The target is an exporting protein from Campylobacter.

Target sequence: MSRVLWLLLLSFFSLNAAGLNFEYAKKFELKKDEKAYVFITDRRDGIEDIFEFSWTLFDNTNMVLHTKFRKYPRQIVLSLRRGLELYKQIVLPHLRKEIEGEVMLYLEFKDFKKGIGTFMVYIDDNVKRVNVRFEPNVGDE

Starting binder sequence: MEELIKLLDILLKDFKRVYKDDGPKYLMTHIGDDMKAYYDFKKKEFTVYYKENGKKKKEIFKMN

A model of the two together, with the target as the first chain:
């Protein structure tokens, strides 16, 4: 029991207490099967990659999502009840032999009400390697 | 555990609805940080990779 609580605290601590600076953040409110898109352009070569996601099932415990990045689809299970609300993935790997300059995407399941899933997407890009835009862009400002 | 088998069945049905015949040949599902499940459509089996006490484990589940 205390191990689960401790792990949850570590997860929360990693996002907030570690001093992570998210250069990009966007809230998405999605109906079942509705797509959200994150367009990520590498400033060095202008190559654009697309991270897309949607949720397809919520059974009061398990939030099932489908993502696609660079043509690779994934199925992901997140859960507020089990403290598993965060998914992370590398968008651009570190340069050379250093960890610095890695661009990370975080997808967080925040809430579910009346058939609408609420998610946050964060991009950690502390060396400013990418430009990011979101679709739908409603409520951005 | 019985809860895992129920979840795998849900995930398979969800995947089949989403992709039908146009999906990848193997379904890969991320369940939390430490668990990954792969489905082989020909064998009708999930292979589940997870960690128990720091050790990597693998189990195979035959599905309908």
């Amino acid at each position: 029991m205390s191990r689960v609580l401790w792990l949850l605290l570590l997860s929360f601590f990693s996002l907030n207490a570690a001093g992570l600076n998210f250069e990009y953040a966007k809230k998405f409110e999605l109906k079942k099967d509705e797509k959200a898109y994150v367009f990520i352009t590498d400033r060095r070569d202008g190559i654009e990659d697309i991270f897309e996601f949607s949720w397809t099932l919520f059974d009061n415990t398990n939030m099932v999502l489908h993502t696609k990045f660079r043509k690779y689809p994934r199925q992901i299970v997140l859960s507020l009840r089990r403290g598993l609300e965060l998914y992370k993935q590398i968008v651009l790997p570190h340069l050379r032999k250093e960890i610095e300059g890695e661009v990370m995407l975080y997808l967080e399941f925040k809430d579910f009400k009346k058939g609408i899933g609420t998610f946050m997407v964060y991009i950690d890009d502390n060396v400013k390697r990418v430009n990011v835009r979101f679709e739908p862009n409603v409520g951005d400002e | 555990m019985e809860e895992l088998i129920k979840l795998l069945d849900i995930l398979l049905k969800d995947f089949k609805r989403v992709y039908k015949d146009d999906g990848p040949k193997y379904l890969m599902t991320h369940i939390g940080d430490d668990m990954k499940a792969y489905y082989d459509f020909k064998k009708k089996e999930f292979t589940v990779y997870y960690k128990e006490n720091g050790k990597k484990k693998k189990e195979i589940f035959k599905m309908n």

All structures, and all judgments of whether a mutation strengthens, weakens or preserves binding, are computed rather than measured.

## Design 1: R17Y

After R17Y, the binder likely binds far more loosely. Binder R17, on the first helix, forms a salt bridge with target D33 while lying near the like charge of target K32. Tyrosine replaces the flexible, charged side chain with a neutral ring, but the variant has no reliable bound structure, so the cause of the drop is unclear. The starting sequence remains the template, the best design so far and the one that receives the next mutation.

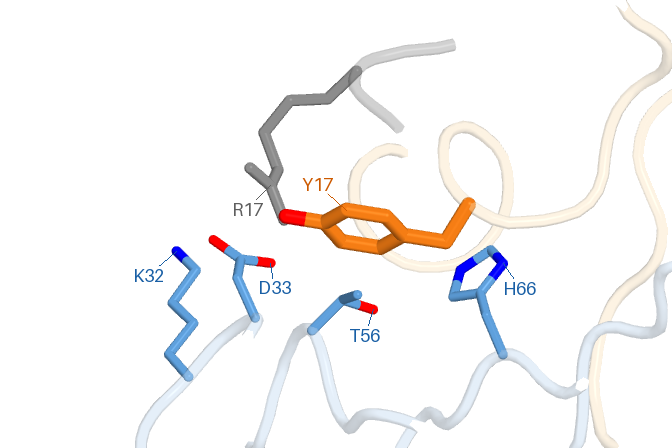
R17Y laid onto the template's pose, with the old side chain in gray, the new one in orange and target K32, D33, T56 and H66 in blue. Each close-up shows one of several predicted models, with close polar atoms joined by dashes; a bond that most other predictions lack is treated as absent in the text.

## Design 2: L27F

Adding L27F to the binder should leave binding about the same. L27, on the binder's first strand, rests against target Q75, which the larger phenylalanine only grazes. Neighboring binder M28 also loses its packing with target R74 and its backbone hydrogen bond to Q75. The contacts do not explain why these losses cost so little. The template keeps L27.

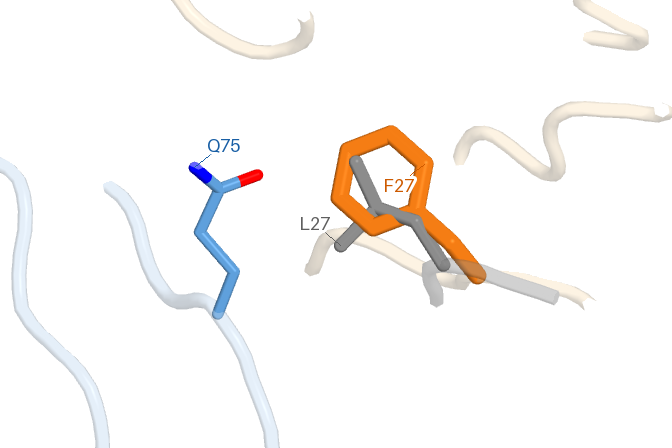
L27F beside target Q75.

## Design 3: L11S, V18L and G32L

Where L11S, V18L and G32L are made together, predicted affinity falls. On the template's helix, L11 nestles against target V64, Q75 and V77, and V18 against target T56 and H66. Binder G32, on the first strand, skims target V77 and L84. The variant cannot be placed with confidence. Losing leucine's nonpolar surface at position 11 is a plausible cause, but either new leucine could also contribute. None of these mutations is kept.

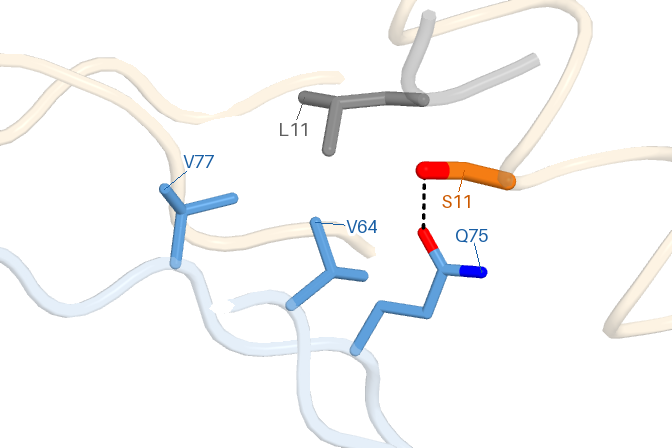
L11S with target V64, Q75 and V77.

## Design 4: D9K, Y38F and E45I

After D9K, Y38F and E45I, the binder likely binds as before. These positions lie on its first helix, second strand and third strand, respectively, and none has a consistent target contact before or after. That probably explains why reversing a charge, removing a hydroxyl and replacing an acid have little combined effect. The template is unchanged.

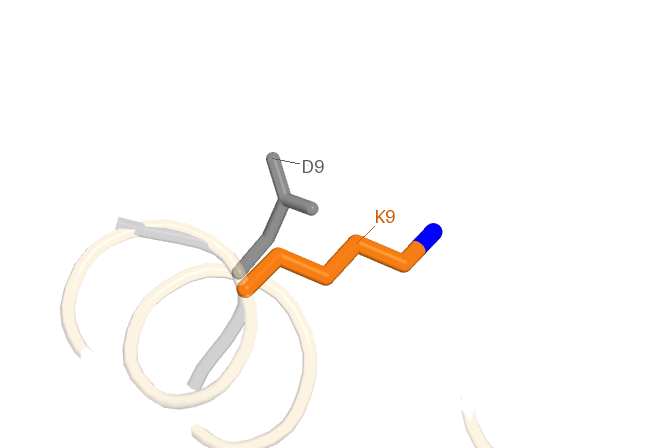
D9K, with no target residue near enough to be drawn.

## Design 5: R17S

Adding R17S should make little difference to binding. The short, polar serine gives up the salt bridge to target D33 and finds no lasting contact in its place. It also removes a positive charge from beside target K32, so lost attraction and relieved repulsion may offset each other, although this alone cannot explain why tyrosine fares so differently. R17 stays.

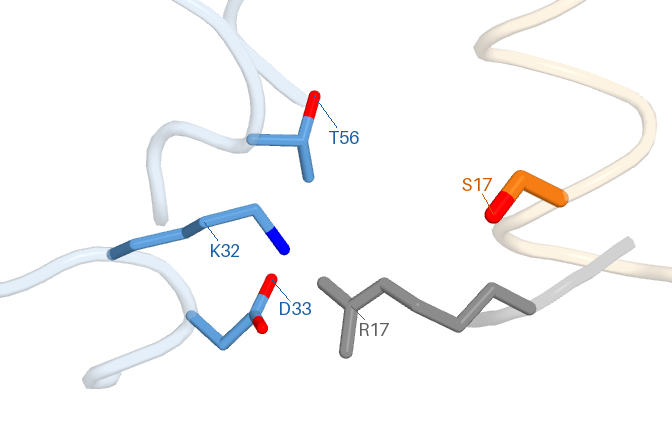
R17S near target K32, D33 and T56.

## Design 6: L11F, D14E and R17E

Where L11F, D14E and R17E are combined, modelled affinity drops sharply. All three sit on the helix face that meets the target. In the template, L11 lies against target V64, Q75 and V77, D14 hydrogen-bonds to target T56, H66 and Q75, and R17 pairs with target D33. Larger side chains at 11 and 14 could disturb this close fit, and an acid at 17 could repel D33. No dependable complex emerges, and the effects cannot be separated. The template stands.

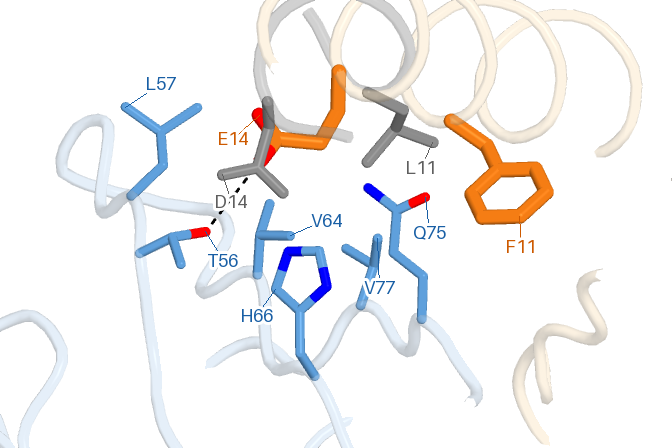
D14E and L11F among target T56, L57, V64, H66, Q75 and V77.

## Design 7: R17A

After R17A, the binder likely binds much more weakly, and its position on the target is uncertain. Alanine cannot form the salt bridge to target D33, but neither can the tolerated serine. Polarity at this helix position may matter more than the bridge itself, though no contact accounts for the gap between two such similar residues. The template retains arginine.

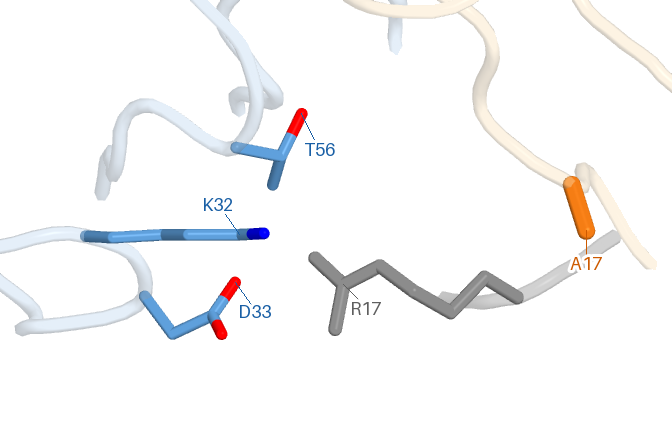
R17A laid onto the template's pose, with target K32, D33 and T56.

## Design 8: R17D

With R17D added, binding should be essentially unchanged. Aspartate reverses the charge, loses the pairing with target D33 and makes no steady contact, even with the positive target K32. Among the single mutations here, the small polar residues match arginine while alanine and tyrosine fall far short, which suggests a preference for a hydrophilic side chain regardless of charge. R17D is not carried forward.

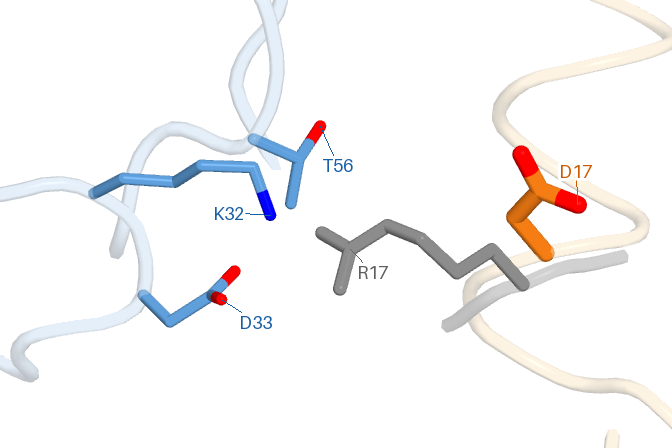
R17D near target K32, D33 and T56.

## Design 9: I31W

Where I31W is made, predicted affinity is preserved. Binder I31, on the first strand, only brushes target V77, whereas the broad tryptophan ring packs against it. The added nonpolar contact brings no clear benefit, so this position appears to have room for bulk without needing it. The template keeps I31.

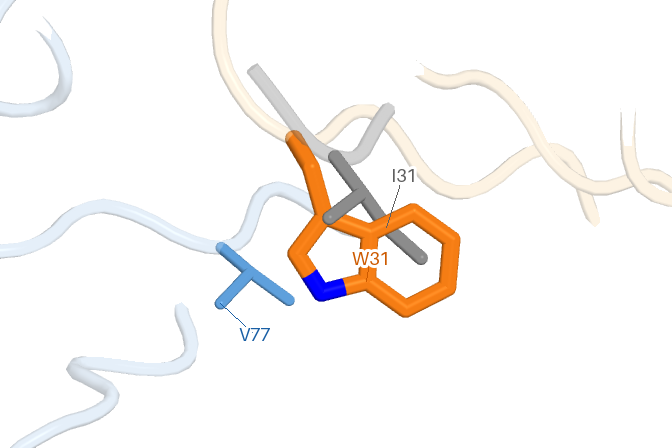
I31W beside target V77.

## Design 10: G32S

After G32S, the binder likely binds far more tightly. Glycine at this first-strand position makes glancing contact with target V77 and L84, and serine just grazes L84, so direct contact does not explain the gain. Nearby, however, binder H30 now packs against target Y87. Serine is less flexible than glycine and generally better suited to a strand, so it may steady the segment that pairs with the target's backbone. This design becomes the template.

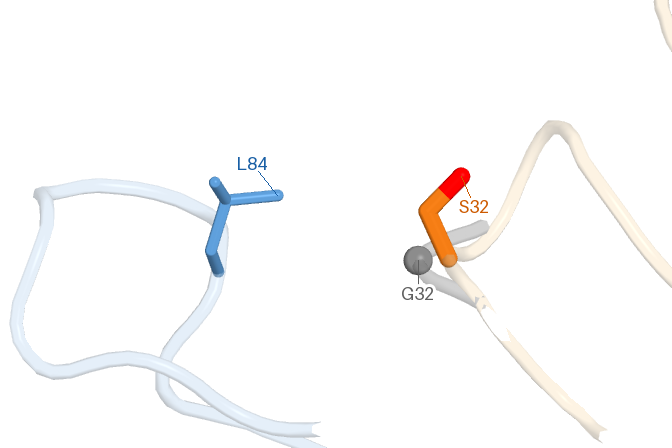
G32S beside target L84.

## Design 11: V18D

Adding V18D to the new template should make binding much weaker. The helix valine covers target T56 and H66, while aspartate barely reaches H66. Elsewhere, binder L7, F15 and R17 gain packing with target N62, Q75 and T56, respectively, and binder L27 loses its packing with Q75. The likely problem is a charged group, costly to shield from water, in a spot suited to nonpolar packing. V18 is retained.

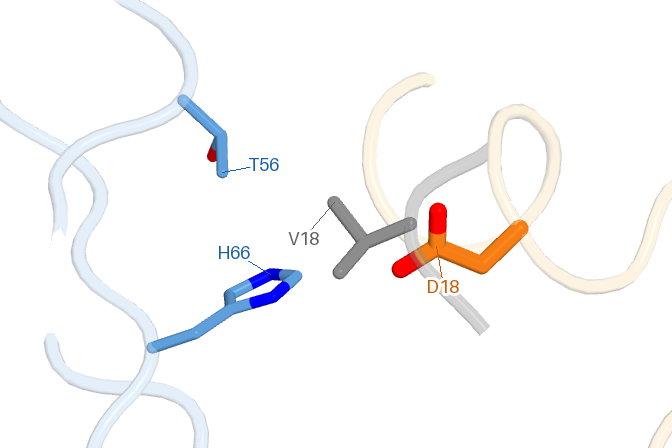
V18D with target T56 and H66.

## Design 12: L12A

Where L12A is made, computed affinity climbs. Neither leucine nor alanine at this helix position touches the target consistently, so the effect seems indirect. Binder L7 gains packing with target N62, binder D14 with target V64 and binder F15 with target H66, while binder L27 loses its packing with target Q75. A smaller, helix-friendly side chain may let the helix settle differently against the target. L12A joins G32S in the template.

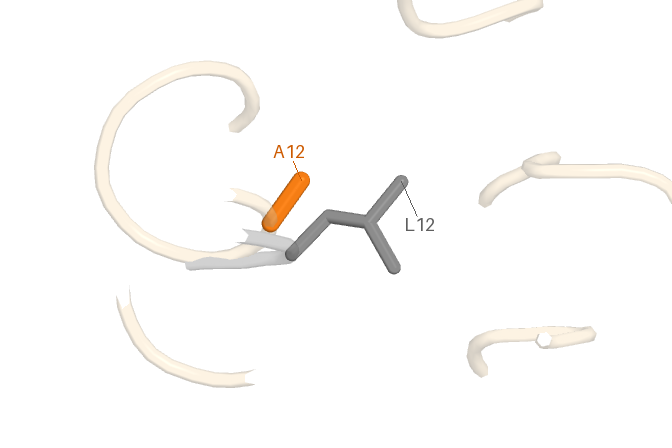
L12A, with no target residue close enough to show.

## Design 13: D14W, Y19L and S32L

After D14W, Y19L and S32L, the binder likely binds far more loosely, and no trustworthy bound structure results. In the template, D14 hydrogen-bonds to target T56, H66 and Q75 and lies against target V64, an arrangement that bulky tryptophan is unlikely to reproduce. Binder Y19 only skims target H66 and P73, and binder S32 skims target L84. Yet S32L also removes a beneficial serine, so the loss cannot be assigned to D14W alone. All three are left behind.

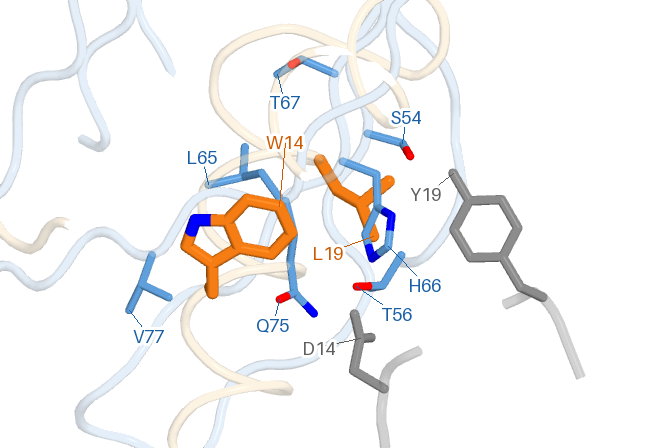
D14W and Y19L laid onto the template's pose, with target residues including T56, H66, Q75 and V77.

## Design 14: F15L, Y26I and K51I

Adding F15L, Y26I and K51I should make binding tighter. On the binder's helix, F15 contacts target H66 and Q75, and the smaller leucine keeps only Q75. Binder L27 regains its packing with Q75, while binder D14 loses its packing with target V64. Positions 26 and 51, on the binder's first and third strands, have no steady target contact before or after. Leucine may fit better around Q75, or the β-branched isoleucines may stabilize the sheet, but no design separates these possibilities. All three enter the template.

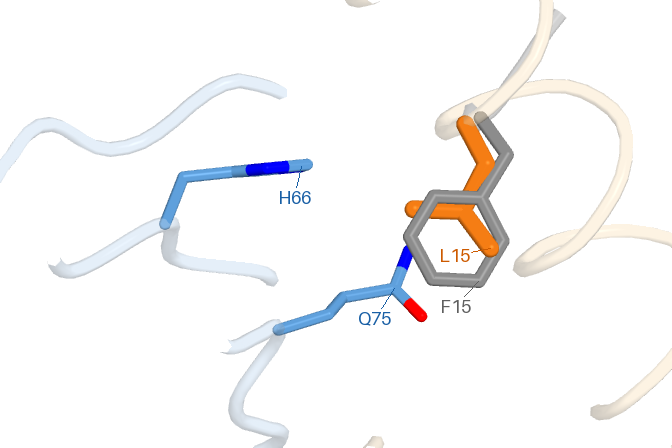
F15L with target H66 and Q75.

## Design 15: H30Q

Where H30Q is made, affinity is expected to hold. Binder H30, on the first strand, forms backbone hydrogen bonds with target Q75 and V77 and leans on target I76 and Y87. Glutamine preserves the backbone bonds and the Y87 contact but gives up I76. Strand pairing uses main-chain atoms, which probably explains why another polar side chain of similar reach serves as well. The template keeps H30.

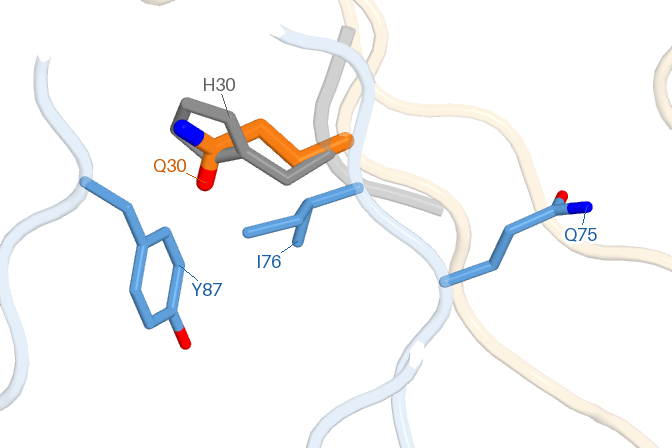
H30Q with target Q75, I76 and Y87.

## Design 16: L15Q, P24L and M28E

After L15Q, P24L and M28E, the binder likely binds much as it did. Binder Q15 keeps leucine's packing with target Q75 and adds a hydrogen bond to it. In a binder loop, L24 rests on target P73, which proline hardly reaches. On the first strand, E28 retains methionine's packing with target R74 and backbone bond to target Q75, and adds a salt bridge to R74 and a hydrogen bond to target Y72.

Binder Y19 also gains packing with P73, while binder L27 loses its packing with Q75. The new polar bonds may do little more than repay the cost of taking those groups out of water. The template does not change.

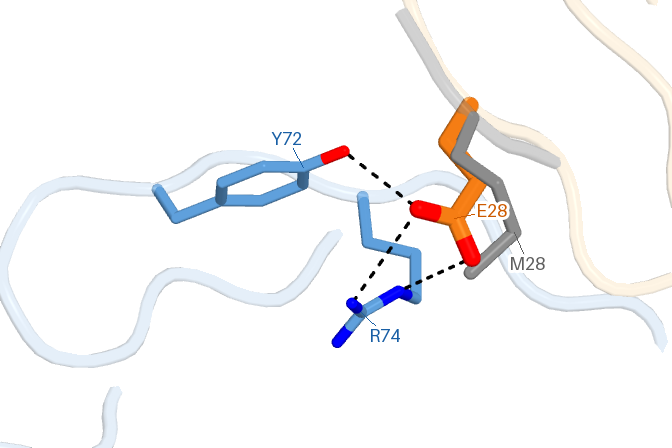
M28E with target Y72 and R74.

## Design 17: I10D

Adding I10D should have no clear effect on binding. Isoleucine at this helix position lies against target L57. Aspartate loses that contact and sits near the like charge of target D59. Both changes look unfavorable, so the contacts do not explain the tolerance, although exposure to water could soften them. I10 stays in the template.

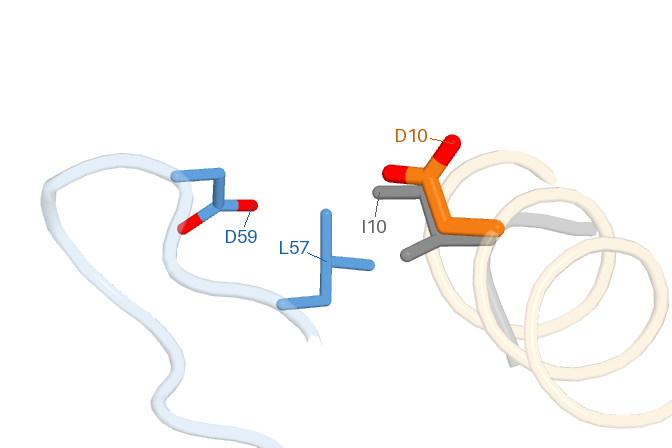
I10D with target L57 and D59.

## Design 18: L15K

Where L15K is made, predicted affinity falls steeply. Binder L15 packs against target Q75, and the lysine variant has no reliable placement. Phenylalanine, leucine and, alongside other mutations, neutral glutamine are all accommodated at this helix position. The likely difficulty is therefore a positive charge in a partly buried site, more than polarity as such. L15 is retained.

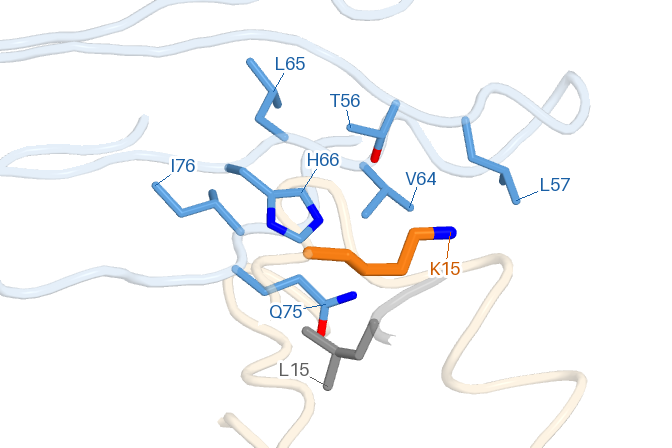
L15K laid onto the template's pose, with target residues including T56, V64, H66 and Q75.

## The best design and what the target favors

Design 14 ranks highest, carrying L12A, F15L, Y26I, G32S and K51I. It is predicted to bind far better than the starting binder, and its interface is modelled with confidence.

Final binder sequence: MEELIKLLDILAKDLKRVYKDDGPKILMTHISDDMKAYYDFKKKEFTVYYIENGKKKKEIFKMN

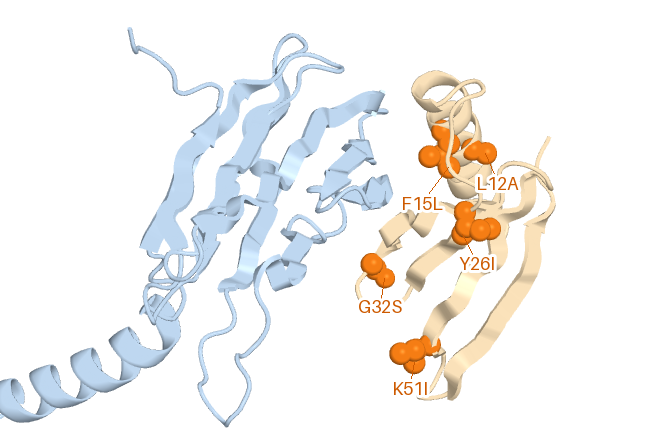
The whole final complex, with the target in pale blue, the binder in pale orange and side chains that differ from the start as orange spheres.

The predictions favor a helix and a strand that meet around target Q75. On the binder's strand, M28 pairs with the backbone of target Q75, and H30 with that of target Q75 and V77. Binder T29 hydrogen-bonds to Q75, and binder L27 lies across target P73, R74 and Q75. Side chains here have some latitude, since phenylalanine at 27, glutamine at 30 and tryptophan at 31 are each tolerated. At binder position 32, serine is strongly favored over glycine.

On the binder's helix, the favored pattern is a short hydrogen-bonding residue surrounded by aliphatic ones. D14 bonds to target T56, H66 and Q75, while L11 covers target V64, Q75 and V77, L15 meets target Q75, and V18 covers target T56 and H66. The case for L11 and D14 rests on their contacts and on combined mutations only. Binder position 17 does best with arginine, serine or aspartate, and position 10 accepts isoleucine or aspartate. Away from direct contact, alanine is preferred to leucine at 12, and the isoleucines at 26 and 51 are supported only together with L15.

The predictions argue against giving the binder lysine at 15, aspartate at 18, or alanine or tyrosine at 17. They also suggest caution with larger residues at 14, replacements for L11 and leucine at 32, all of which appear only in combinations predicted to bind more weakly. Extra side-chain contacts with target P73, R74 or V77 bring no clear computed gain, so preserving the strand pairing and the nonpolar packing around binder D14 takes priority.